# Nanobody variants against Mycobacteroides LppU

This site on LppU, a lipoprotein from Mycobacteroides, offers few large side chains to grip at its center. It is built around a loop rich in alanine and glycine, bordered by aromatic, acidic and threonine residues. A binder must therefore accommodate exposed backbone, small nonpolar groups and charge within one area.

Target sequence: MLTPVDCQDSRANYRVIQRVAKPQECVGDADRQYYQNDKDGEWTACLDLAWNSRNCMSFESKDLVSQVDCADSRALDRERPTQLLLNSATAAGCAYGGFAHPIRRFTVCTETQN

Starting nanobody (VHH) sequence: QVQLVESGGGVVQPGRSLRLSCAASGFTVSEAFMGWYRQAPGKQRELVASIDPGGDSIYYADSVKGRFTISRDNSKNTMYLQMNSLKPEDTAVYYCAKLVTDEIGRETLVWGQGTQVTVSS

Structure prediction before any mutation:
Amino acid sequence: MLTPVDCQDSRANYRVIQRVAKPQECVGDADRQYYQNDKDGEWTACLDLAWNSRNCMSFESKDLVSQVDCADSRALDRERPTQLLLNSATAAGCAYGGFAHPIRRFTVCTETQN
Amino acid sequence: QVQLVESGGGVVQPGRSLRLSCAASGFTVSEAFMGWYRQAPGKQRELVASIDPGGDSIYYADSVKGRFTISRDNSKNTMYLQMNSLKPEDTAVYYCAKLVTDEIGRETLVWGQGTQVTVSS
């Protein structure tokens, strides 16, 4: 946990929101999951994208994501966070779209940079 | 292929009514999250009204509550916006849109072409 549990690095691409044993124990609207099963047992980090109002998120793929300068034209598929909608299960209230969390009921509105 | 075709826009005097239609093809309107949006000159596009799949939840922007009604006719696969007591500030291009989700989890909107509504004396 980088933010709510251990003063997490604000430059991280993800924020850990839960630590559980198996991926299916994550809240259903977690953005990503990272599963490990090693000699110390299995565990799963349930993750959200670490949106930051100063940066964009670049999506080279679903799982290859990085924080970049919004002006960095060399980065692929850059999404700039524009608004946080509380008590919202969809991106319908966003001007251009976004990333919805229907169970926890918040939506990060974004605008694709190109 | 998803298509949305708006109609019913025009020029009207303040206090009058218009009904916008959004004829949909390539999907069933009762199974989609859909909305009406508008964009006035120099302003960002804003959500005016939306309707969930199945019709159980309807949203209206504060600026149109009590004056506008979203509905649909599933037999015609068409969504409507009834606009009553029109004001000059309602002047905008009106779009219908369908919410879709892509492979990275990004929800975006598929738009119709838009229909102009102008309210002026």

All structures and binding effects described here come from computation, not from experiment. Residues are numbered sequentially along each chain, without an antibody numbering scheme. Each trial edits the parent, meaning the best design so far, and is compared with it.

## Trial 1: E107Q

E107Q, in CDR3, is predicted to be neutral, and the parent is retained. Glutamate and glutamine both rest against target Ala91, hydrogen-bond to its backbone, and pair through their own main chain with target Gly98. These interactions appear not to require a negative charge.

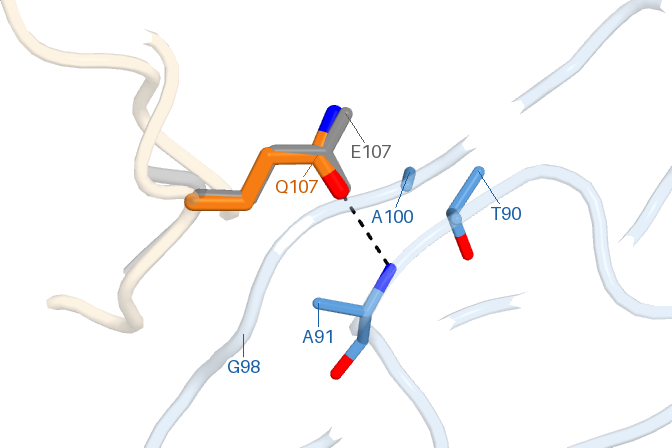
E107Q is shown with the old side chain in gray, the new one in orange, and target Thr90, Ala91, Gly98 and Ala100 in blue. Dashes in these pictures mark polar contacts in a single prediction; some don't hold up in repeat predictions, and the text doesn't count them.

## Trial 2: F33L

The CDR1 edit F33L is expected to leave affinity about the same and is not adopted. Phenylalanine lies against target Thr90 and Ala92, whereas the smaller leucine reaches only Thr90. The ring's contact with Ala92 seems to add little in this parent.

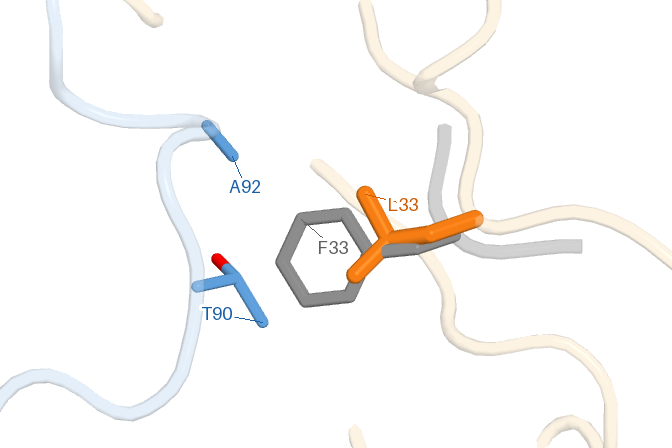
F33L is shown beside target Thr90 and Ala92.

## Trial 3: L109F

L109F is predicted to be beneficial, and the variant becomes the parent. Leucine at this CDR3 position only grazes target Cys94, while phenylalanine settles against target Ala92 and Tyr96. The broader ring probably covers loop surface that leucine cannot reach.

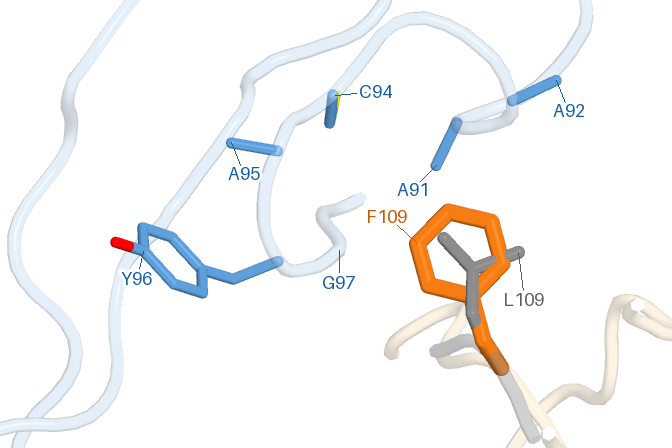
L109F is shown with target Ala91, Ala92 and the stretch from Cys94 to Gly97.

## Trial 4: F33L

Applied to the parent carrying Phe109, F33L is expected to enhance affinity and is carried forward. Leucine again keeps target Thr90 and gives up Ala92. This time, binder Leu99 also shifts from target Thr90 to Ala91, and binder Phe109 gains contact with target Cys94. The smaller side chain may let the loop seat better against Phe109, which would explain why the same edit fares differently in trial 2.

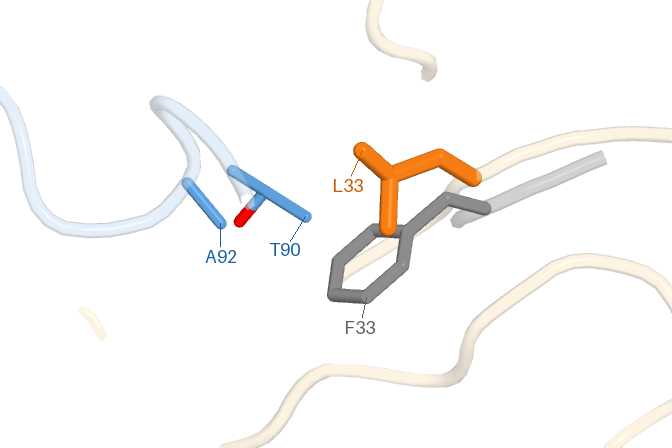
F33L is shown next to target Thr90 and Ala92.

## Trial 5: T101I+I104Y+R106K

The CDR3 combination T101I+I104Y+R106K is predicted to be deleterious, so the parent stands. Binder position 101 has no persistent target contact with either residue. Ile104 lies against target Phe59, Lys62 and Phe99; tyrosine loses Phe99 but adds Ser61 and a hydrogen bond to Asp77.

Binder Arg106 forms salt bridges with target Asp77 and Glu79. Lysine keeps only the Glu79 bridge, while gaining hydrogen bonds to target Thr110, Thr112 and the Tyr96 backbone. The new bonds do not yield a better design, and no single edit can be assigned the loss.

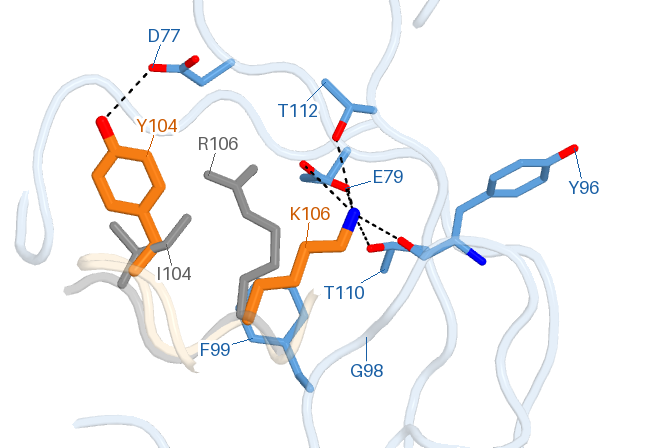
R106K and I104Y are shown with target Asp77, Glu79, Tyr96, Phe99, Thr110 and Thr112.

## Trial 6: L33N+I104M+F109Y

L33N+I104M+F109Y is expected to reduce affinity greatly and is discarded. Polar Asn33 loses leucine's contact with target Thr90, and Met104 exchanges target Phe99 for Ser61. Tyr109 meets target Ala91 and Ala92 but leaves Cys94 and Tyr96.

The binder's framework contacts also change: Tyr37 loses its hydrogen bond to the target Ala92 backbone, and Leu47 moves from target Ala92 to Thr90. This suggests a poorer seating of the whole loop, although the edit responsible is not isolated.

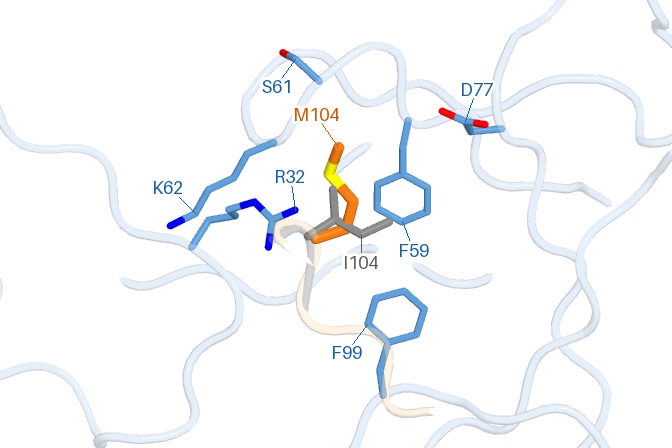
I104M is shown among target Arg32, Phe59, Ser61, Lys62, Asp77 and Phe99.

## Trial 7: E103Q

No appreciable change in affinity is predicted for E103Q, and the parent keeps Glu103. Either residue at this CDR3 position merely brushes target Lys62, so any attraction between the glutamate and that lysine probably matters little.

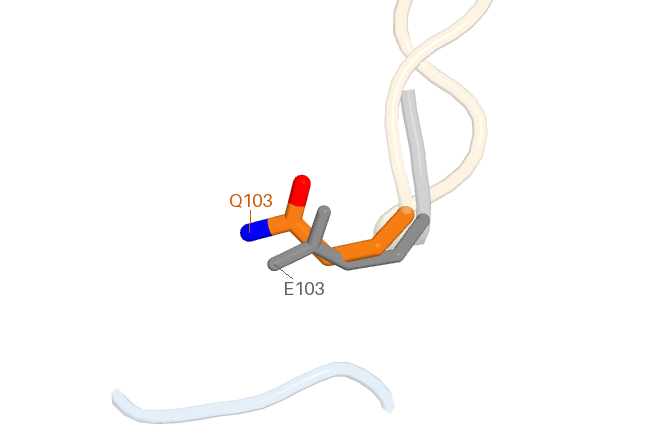
E103Q is shown with no target residue near enough to be drawn.

## Trial 8: R106F

R106F is predicted to be strongly deleterious and is not kept. Phenylalanine lies along target Glu79, Gly97, Gly98 and Phe99, but cannot form arginine's salt bridges with Asp77 and Glu79. Elsewhere, binder Thr108 gains a hydrogen bond to the target Tyr96 backbone, and binder Leu99 loses contact with target Ala92. The likely cost is placing a nonpolar ring against a carboxylate while removing its charged partner.

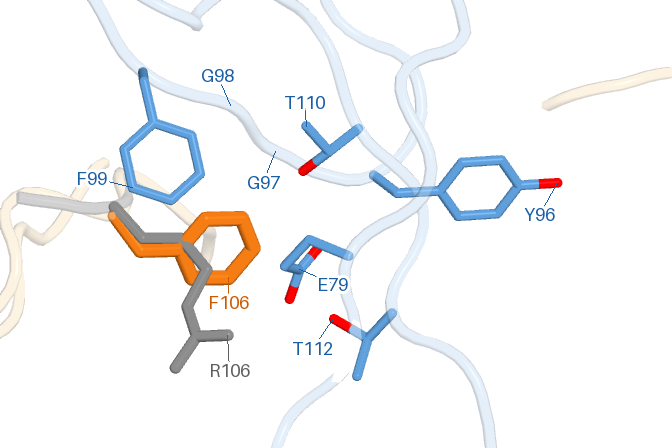
R106F is shown with target Glu79, Tyr96 through Phe99, Thr110 and Thr112.

## Trial 9: G55L+I104R+E107Q

Together, G55L+I104R+E107Q are expected to enhance affinity, and all three enter the parent. Leu55, in CDR2, makes only glancing contact with target Ala89, and Gln107 preserves the glutamate's interactions. Arg104 stays against target Phe59 but trades Lys62 and Phe99 for a salt bridge with Glu79. Nearby, binder Arg106 releases target Asp77, comes to lie along Gly97 and Gly98, and hydrogen-bonds to the Tyr96 backbone.

An additional positive charge at target Glu79 is a plausible source of the gain, particularly as E107Q alone is neutral in an earlier parent. However, no variant separates I104R from G55L.

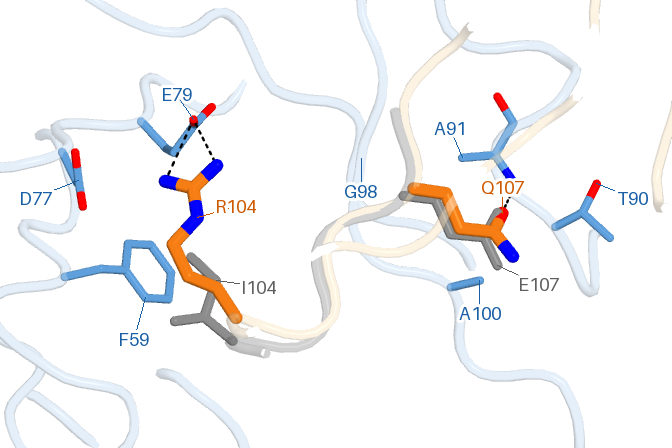
E107Q and I104R are shown with target Phe59, Asp77, Glu79, Ala91 and Gly98.

## Trial 10: F109L

A large reduction in affinity is expected from the reversion F109L, so Phe109 stays. The ring's contacts with target Ala92, Cys94 and Tyr96 shrink to a marginal touch on Ala92, and binder Leu99 loses target Ala91 and Ala92. Read with trial 3, this suggests that phenylalanine both covers the loop and supports the packing around it.

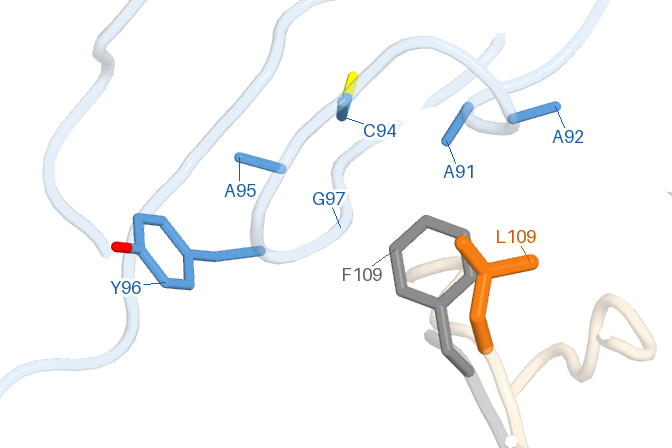
F109L is shown against target Ala91, Ala92 and Cys94 through Gly97.

## Trial 11: R106Y

R106Y is predicted to be deleterious, leaving the parent unchanged. Here arginine combines its salt bridge to target Glu79 with hydrogen bonds to the Thr110 and Thr112 side chains and the Tyr96 and Thr110 backbone. Tyrosine covers the same surface but, of these polar interactions, keeps only the bond to the Thr110 side chain. Its hydroxyl may explain why the penalty is milder than for phenylalanine, although the parents differ.

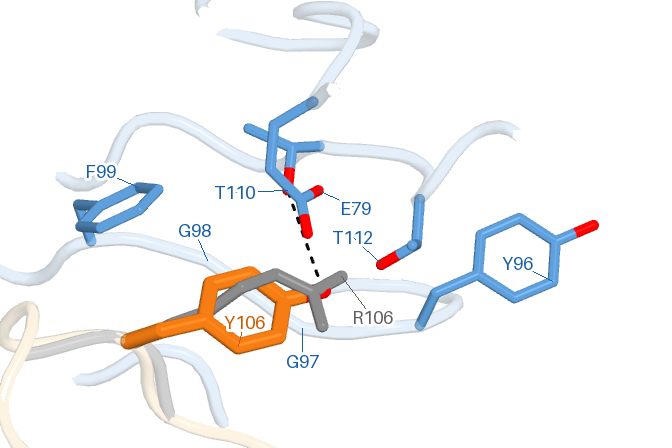
R106Y is shown near target Glu79, Tyr96, Phe99, Thr110 and Thr112.

## Trial 12: R104Y+T108V+F109P

R104Y+T108V+F109P is expected to reduce affinity and is set aside. Tyr104 stays on target Phe59 and hydrogen-bonds to Asp77, but loses the Glu79 salt bridge. Val108 lacks threonine's faint contact with target Tyr96, and Pro109 only skims target Tyr96 and Gly97. Removing the charge at binder position 104 and the aromatic ring at 109 could each contribute, but their effects cannot be separated.

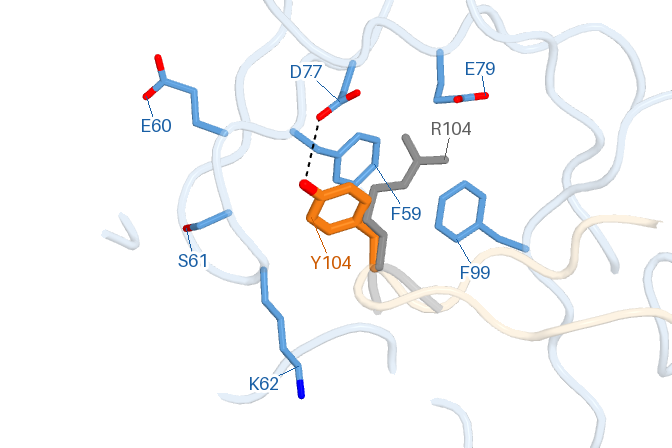
R104Y is shown with target Phe59 through Lys62, Asp77, Glu79 and Phe99.

## Trial 13: R106K

On its own, R106K is predicted to be neutral, and arginine is retained. Lysine reproduces the salt bridge with target Glu79 and the hydrogen bonds to Thr110, Thr112 and the Tyr96 backbone, missing only the bond to the Thr110 backbone. Set against the aromatic replacements, this implies that a flexible, positively charged hydrogen-bond donor matters more than arginine's particular shape.

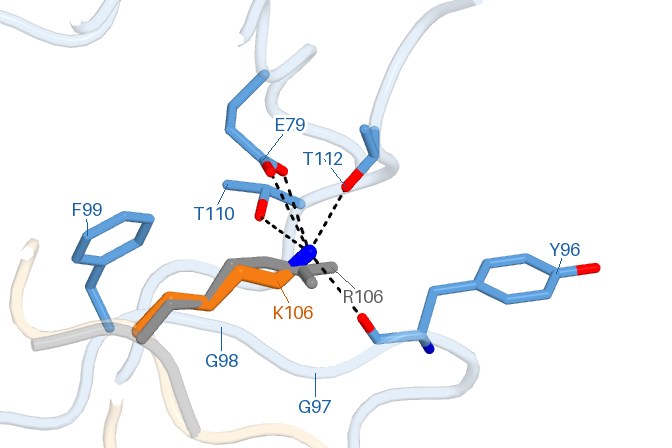
R106K is shown among target Glu79, Tyr96 through Phe99, Thr110 and Thr112.

## Trial 14: L33V

Affinity is expected to be essentially unchanged by L33V, and the parent keeps leucine. Both side chains rest against target Thr90, so a shorter aliphatic residue appears sufficient.

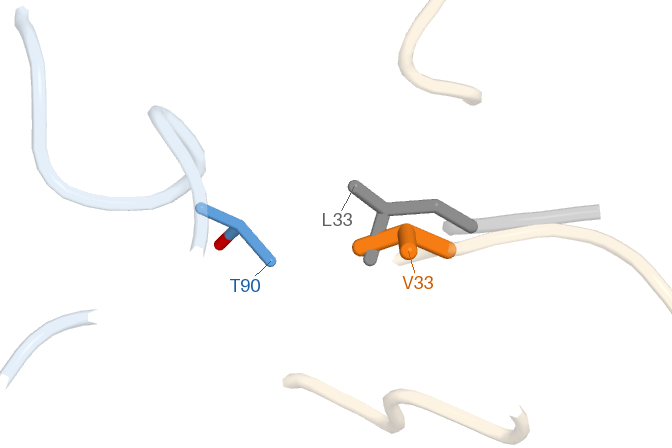
L33V is shown beside target Thr90.

## Trial 15: D52T+R106F+Q107A

The prediction for D52T+R106F+Q107A is strongly deleterious, and none of the edits is kept. Binder position 52, in CDR2, remains at the fringe of target Thr90. Phe106 loses arginine's salt bridge and hydrogen bonds, and binder Arg104 also disengages from target Glu79. Ala107 keeps the main-chain bond to target Gly98 but loses its hold on Ala91. Trial 8 makes R106F a likely contributor, without excluding a cost from the other edits.

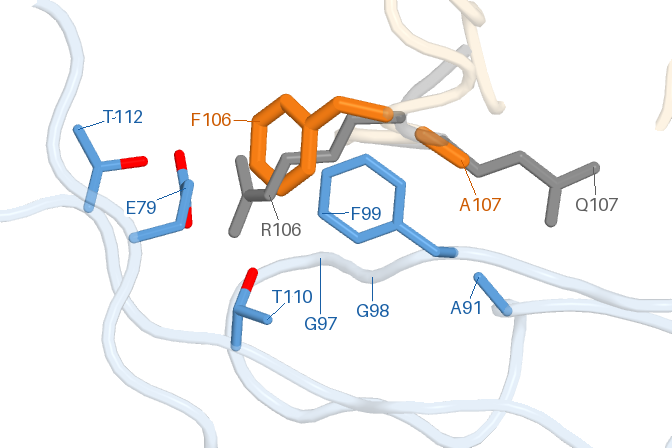
R106F and Q107A are shown with target Glu79, Ala91, Gly97 through Phe99, Thr110 and Thr112.

## Trial 16: L55I

L55I is predicted to be neutral and is not carried forward. Leucine's light contact with target Ala89 disappears with isoleucine, suggesting that it contributes little.

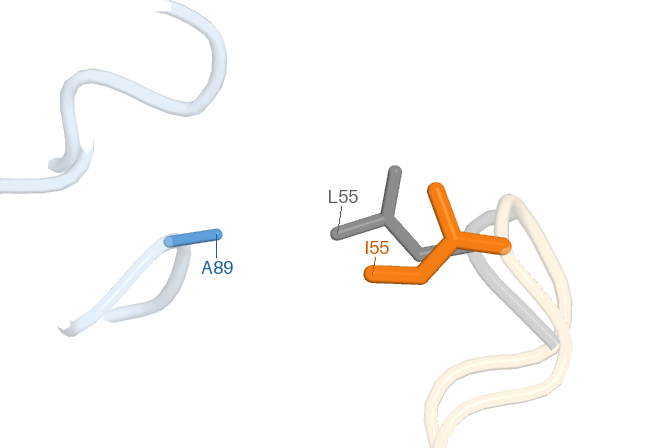
L55I is shown near target Ala89.

## The design with F33L+G55L+I104R+E107Q+L109F

The best design of the series is the variant from trial 9. It is predicted to be far better than the starting nanobody, and its interface is modelled with confidence.

Final sequence: QVQLVESGGGVVQPGRSLRLSCAASGFTVSEALMGWYRQAPGKQRELVASIDPGLDSIYYADSVKGRFTISRDNSKNTMYLQMNSLKPEDTAVYYCAKLVTDERGRQTFVWGQGTQVTVSS

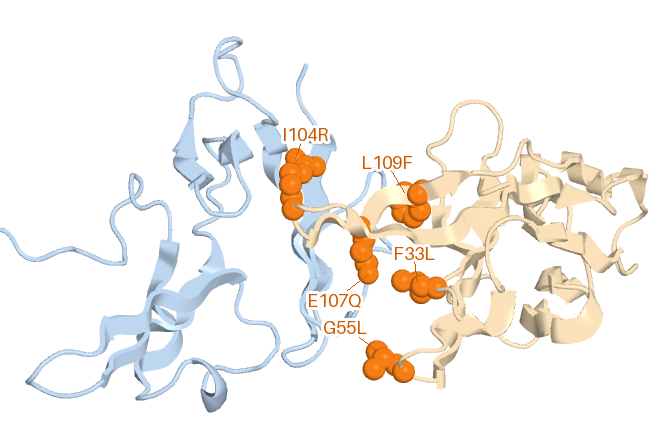
The final complex is shown with the target in pale blue, the binder in pale orange, and side chains that differ from the start as orange spheres.

## What the predictions favor at this site

Around target Glu79, the predictions favor long, positively charged side chains from CDR3. The evidence is clearest at binder position 106, where arginine or lysine pairs with the acid and donates hydrogen bonds to nearby threonines and backbone. Arginine at binder position 104 also fits, contacting target Phe59 and Glu79, although its support comes only from combined edits.

Along the target loop, they favor phenylalanine at binder position 109, accompanied by a modest aliphatic residue, leucine or valine, at 33. Binder Leu47 and Leu99 complete this nonpolar surface and Tyr37 bonds to the loop backbone, though none of these is varied. Glutamine or glutamate serves at binder position 107, while the peripheral positions 55 and 103 tolerate the conservative changes tried.

The predictions disfavor uncharged aromatic residues at binder position 106 and leucine at 109. Asparagine at 33, tyrosine or methionine at 104, alanine at 107, and tyrosine or proline at 109 occur only in unfavorable combinations, so they warrant caution although their individual effects are unknown.